User: The target is prefoldin subunit 1 from Mesangiospermae.

Target sequence: MEIQGRMIELTAKLKQVQNQMRNKEGEKKRAFLTLEEIRPLADDANTYKSIGTSFVLEPKSVLVNEQEQKLKDSENAIASLQTSKEYIEKQIGEIMSMTVM

Starting minibinder: SNPPIYRAILFIERKDDKIYFALFVIYEDISVKKVNASLDKSKKDDPKIYDGDREYESLDDFLKTLEEGLKKAGFSDKAIKEILDEIRKALEQ

The two are predicted to dock like this:
Amino acid sequence: MEIQGRMIELTAKLKQVQNQMRNKEGEKKRAFLTLEEIRPLADDANTYKSIGTSFVLEPKSVLVNEQEQKLKDSENAIASLQTSKEYIEKQIGEIMSMTVM
Amino acid sequence: SNPPIYRAILFIERKDDKIYFALFVIYEDISVKKVNASLDKSKKDDPKIYDGDREYESLDDFLKTLEEGLKKAGFSDKAIKEILDEIRKALEQ
């Protein structure tokens, strides 16, 4: 009874962590693709604009720094989530080992 | 229709008698659309706009084509106006 409740809770937590990881992997990939496009562009005498969902005039250096920070933060978040995922999987495995027939 | 836009970047570079335009649209689903064009101003009375092998007959023709493409790409009317205005400003300098 209590074991079934713990298993339901752990399974829900695992799904939540997996969804968060998928979202962060998407953020990482978007940041990487953005950097791939903007790094080769010339820095001098030209106007760079970020037009996504906002109308902001941005120098290339600001755009690069923003995306490099997003990439770094995404990588760190994925690593932290991976650690949480492994912990939850271990707890589930221990419960399943107790219930093996 | 298209997924939400993650980021769009307009690049304008002046080199010799040419102006280069690049617009990169990165979508939330990781897909990318690119527009690259150049304006050749070596003949001041007859500037030519190229998109790869495609030659546009006029700046207005290019801008109309770009506007339609931007609408299909999911840009709002306000964003489209700003993009077209920046291209016009670059040509006036």

All structures here are computed, so every effect on binding is a prediction, not a measurement.

What does E28D do?

Reply: The starting binder has no reliable placement, so its loop residue Glu28 has no assignable contacts. Predicted binding is essentially unchanged. The placement stays uncertain, and the starting design remains the reference.

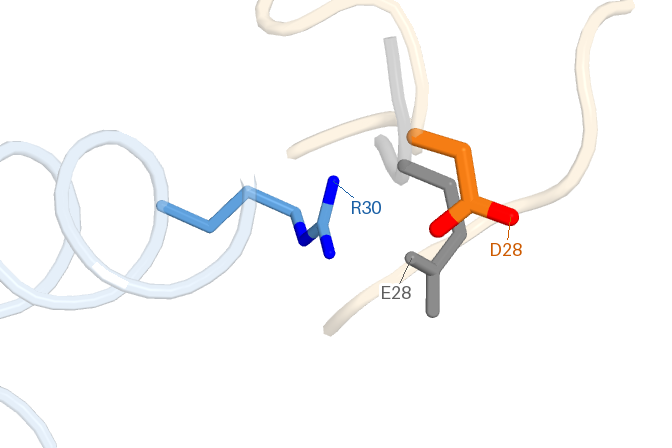
E28D near target Arg30, with the old side chain gray, the new one orange and target residues blue. These views use one predicted model apiece and draw its polar contacts as dashes; a bond that most other predictions lack is treated as absent in the text.

User: And K78E, in the second helix?

Reply: Binder Lys78 likewise has no dependable contacts. Reversing its charge leaves predicted binding similar and the placement unresolved.

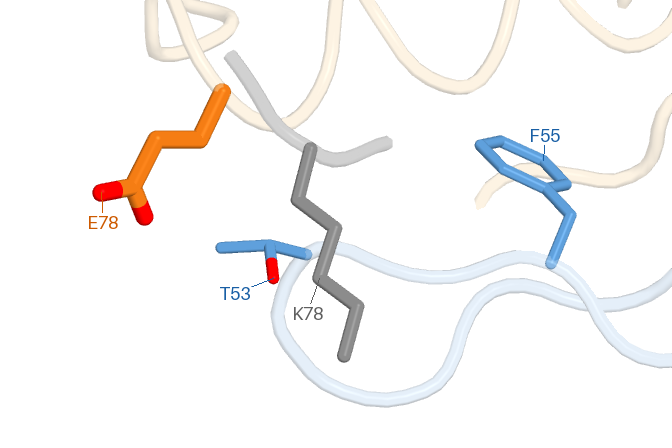
K78E with target Thr53 and Phe55.

User: What about A22F+K33V?

Reply: Binder Ala22 and Lys33, in the second and third strands, have no established partners. The pair brings a predicted gain and becomes the reference. Phe22 lies against target Glu37 and Leu41, while Val33 makes no consistent contact. The ring may supply missing nonpolar surface, though neither change is tested alone.

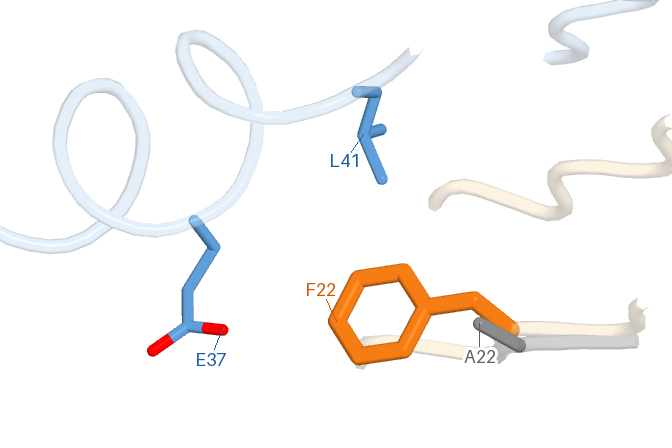
A22F with target Glu37 and Leu41.

User: How does F11A fare?

Reply: Binder Phe11, in the first strand, touches target Leu41, Ala42 and Ala45. Predicted binding is much stronger, making this the reference. Ala11 still touches Leu41, and binder Glu13, Leu70 and Phe75 gain contacts with target Ala42, Phe55 and Ser50, respectively. Removing bulk probably lets the binder settle closer.

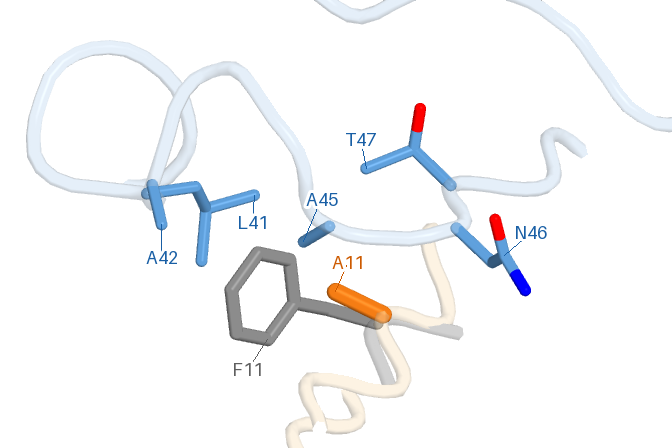
F11A with target Leu41, Ala42, Ala45, Asn46 and Thr47.

User: What happens with L70I+E86Y?

Reply: In the binder's helices, Leu70 touches target Phe55 and Glu86 hydrogen-bonds to target Tyr48. This variant is expected to hurt. Tyr86 meets both rings and bonds to the Phe55 backbone, but Ile70 loses contact, and binder Ser76 loses its backbone pairing with target Thr53. The new packing may displace the nearby loop.

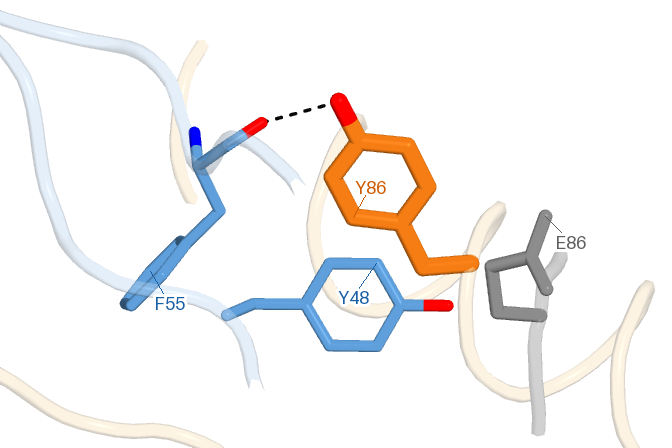
E86Y with target Tyr48 and Phe55.

User: And F22E+Y27T, in the second strand?

Reply: Binder Phe22 rests on target Leu41, while Tyr27 grazes target Arg30. Predicted binding is weaker. Thr27 remains peripheral, but Glu22 gives up Leu41 and sits near target Glu37, suggesting both lost packing and charge repulsion.

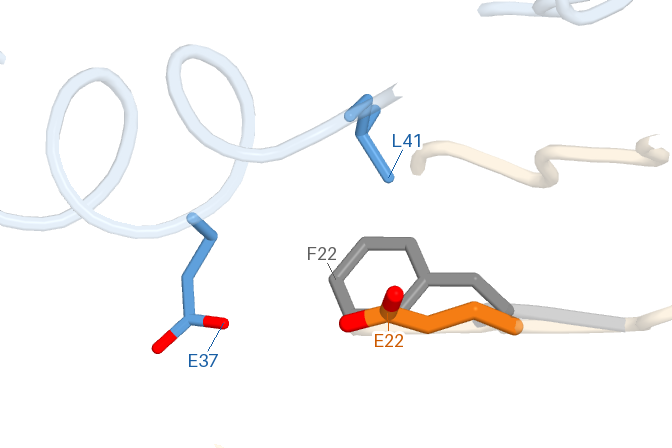
F22E with target Glu37 and Leu41.

User: What does A8G+F22H do?

Reply: Binder Ala8 hydrogen-bonds through its backbone to target Ser50 and touches Phe55; binder Phe22 meets target Leu41. Little changes in predicted binding, so the reference stays. Gly8 loses Phe55 but keeps the bonds, which need no side chain. His22 still reaches Leu41, so another ring can apparently serve.

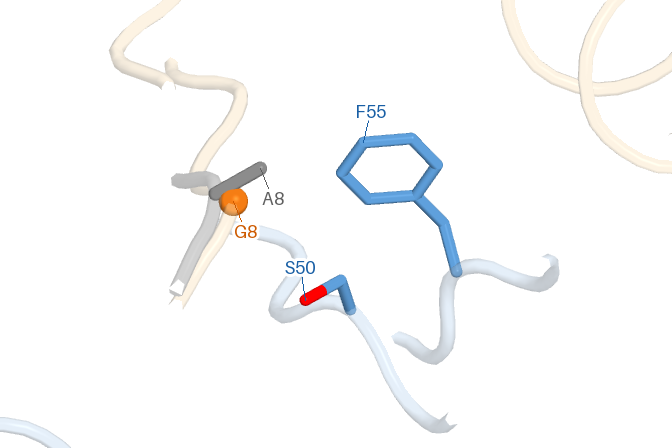
A8G with target Ser50 and Phe55.

User: How about E13D+F75Y?

Reply: Binder Glu13 touches target Ala42 and Ala45 near Asp44. The binder's loop residue Phe75 nestles against target Ser50, Thr53 and Phe55. The predicted loss is large. Asp13 loses Ala42, Tyr75 loses Thr53, and binder Ser76 no longer pairs with that threonine. Shorter reach or a poorly accommodated hydroxyl could be responsible.

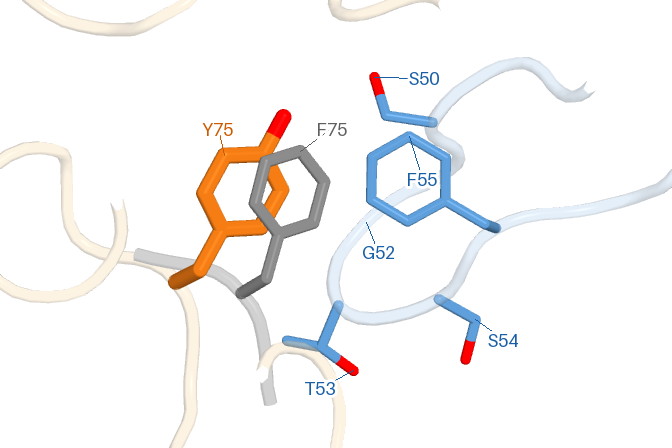
F75Y with target Ser50, Thr53 and Phe55.

User: And A11S+S76N?

Reply: Binder Ala11 touches target Leu41, and Ser76 bonds to the backbone of target Thr53. Predicted binding holds level, leaving the reference in place. Ser11 retains Leu41, probably because it is still small. Asn76 keeps those bonds and adds packing and a hydrogen bond with Thr53, without evident benefit.

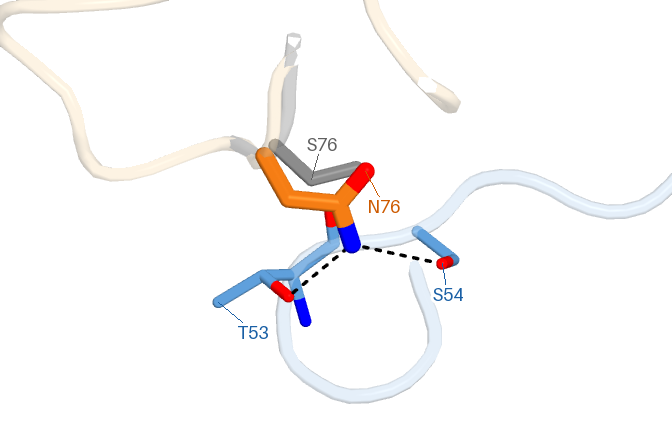
S76N with target Thr53 and Ser54.

User: What comes of F24K+A79G?

Reply: Binder Phe24, in the second strand, covers target Thr34 and Glu37; Ala79, in the second helix, touches target Ser54. The pair is predicted to be neutral and is not kept. Lys24 reaches target Leu41 and forms a salt bridge with Glu37, perhaps offsetting the lost ring and Gly79's faint contact.

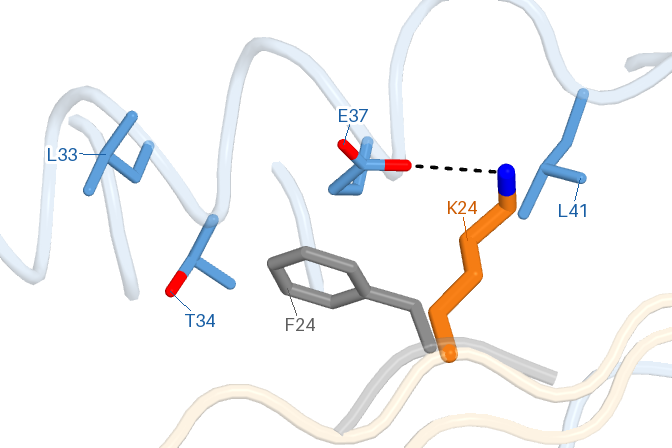
F24K with target Leu33, Thr34, Glu37 and Leu41.

User: What about F75N?

Reply: Binder Phe75 contacts target Ser50, Thr53 and Phe55. Replacing it gives a predicted loss. Asn75 finds no lasting partner, binder Ser76 loses its bonds to Thr53, and binder Leu70 leaves Phe55. The ring probably anchors this loop.

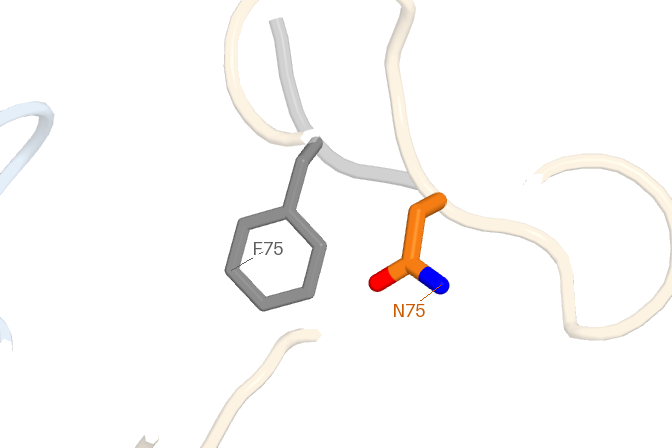
F75N, with the old binder overlaid on the new pose and no target residue close enough to draw.

User: How does I9L+E86W fare?

Reply: Binder Ile9, in the first strand, sits against target Ile38, Lys49 and Leu63; binder Glu86 bonds to target Tyr48. Predicted binding is far weaker. Leu9 keeps the same partners and Trp86 lies against target Tyr48 and Phe55, but binder Phe75 loses target Ser50 and Thr53. As with tyrosine, bulk at 86 may disturb the loop, although Leu9 could contribute.

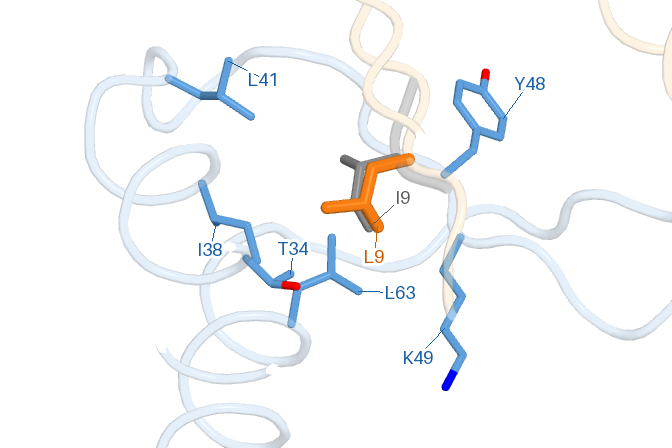
I9L with target Ile38, Lys49 and Leu63.

User: And A11Y+I30N?

Reply: Binder Ala11 meets target Leu41, while Ile30, in the third strand, touches target Lys29 and Arg30. These changes are expected to hurt badly. Tyr11 adds target Ala45 and Asn30 hydrogen-bonds to Arg30, but binder Ile12 loses its backbone pairing with target Asn46. A ring at 11 plausibly pries the strands apart.

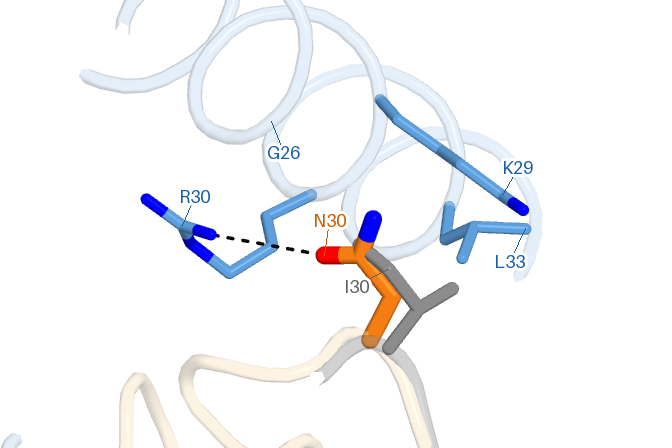
I30N with target Gly26, Lys29, Arg30 and Leu33.

User: What does A11E+E82N do?

Reply: Binder Ala11 touches target Leu41, whereas Glu82, in the second helix, has no regular partner. A large predicted loss follows. Asn82 stays unengaged; Glu11 also reaches target Ala45 and Thr47, while binder Leu70 and Phe75 lose contacts. A longer, charged side chain probably suits this tight, largely nonpolar spot poorly.

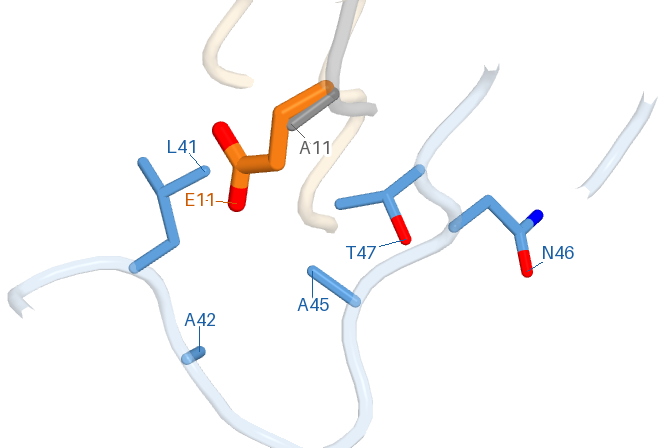
A11E with target Leu41, Ala45 and Thr47.

User: How about Y6E+L10S, in the first strand?

Reply: Binder Tyr6 touches target Arg30 and hydrogen-bonds to Gln67. Binder Leu10 meets target Tyr48 through backbone and side chain. Predicted binding weakens. Glu6 trades the Gln67 bond for a salt bridge with Arg30, and Ser10 keeps only the backbone bond. The charge pair apparently cannot replace what is lost.

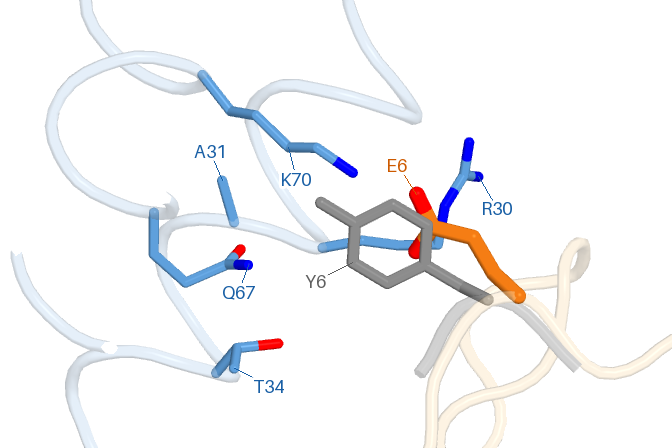
Y6E with target Arg30, Gln67 and Lys70.

User: And R14K+V25I?

Reply: Binder Arg14 and Val25, in the first and second strands, make no consistent target contact. The pair is expected to help and becomes the reference. Neither new residue engages the target, so their contacts do not explain the gain.

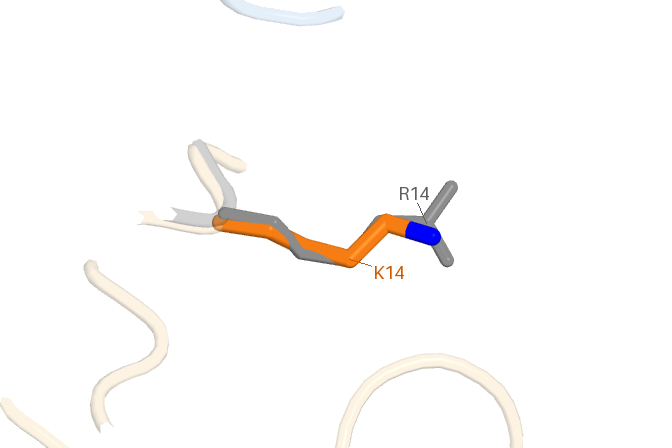
R14K, with no target residue close enough to draw.

User: What happens with A11D+I30V?

Reply: Binder Ala11 now touches target Leu41 and Thr47; binder Ile30 meets target Lys29 and Arg30. Predicted binding is much weaker. Asp11 swaps Thr47 for target Ala45, and Val30 adds target Gly26. The binder shifts, its Ala8 pairing with target Tyr48 instead of Ser50. Charge at 11 may push the strand out of register.

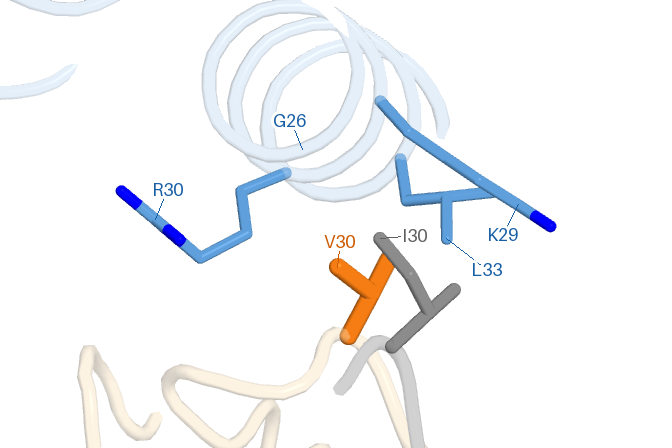
I30V with target Gly26, Lys29, Arg30 and Leu33.

User: Which design is best overall, and what does this target want?

Reply: The best carries F11A+R14K+A22F+V25I+K33V, with a confidently modelled interface and far stronger predicted binding than the start.

Final sequence: SNPPIYRAILAIEKKDDKIYFFLFIIYEDISVVKVNASLDKSKKDDPKIYDGDREYESLDDFLKTLEEGLKKAGFSDKAIKEILDEIRKALEQ

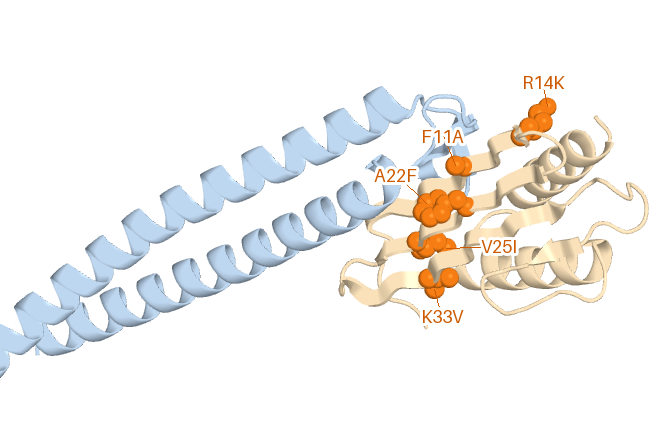
The final complex, with the target pale blue, the binder pale orange and side chains that differ from the start as orange spheres.

The predictions favor a binder strand whose Ala8, Leu10 and Ile12 pair backbones with target Ser50, Tyr48 and Asn46. Along it, they favor hydrophobic Ile9 and Leu10, Tyr6 bonding to target Gln67 and, most clearly, a small, uncharged residue at 11 facing target Leu41.

Against the target helix, they favor a ring at binder position 22 and phenylalanine or lysine at 24, near target Glu37. Binder Lys34 and Glu28 add salt bridges to target Glu37 and Arg30. Around target Phe55, they favor nonpolar binder Leu70, Phe75 and Ile83, with the backbone of binder Ser76 holding target Thr53.

They disfavor asparagine at binder position 75 and bulk at 11. Judging from paired changes only, they also argue against acids at 11 or 22, tyrosine at 75 and large aromatics at 86.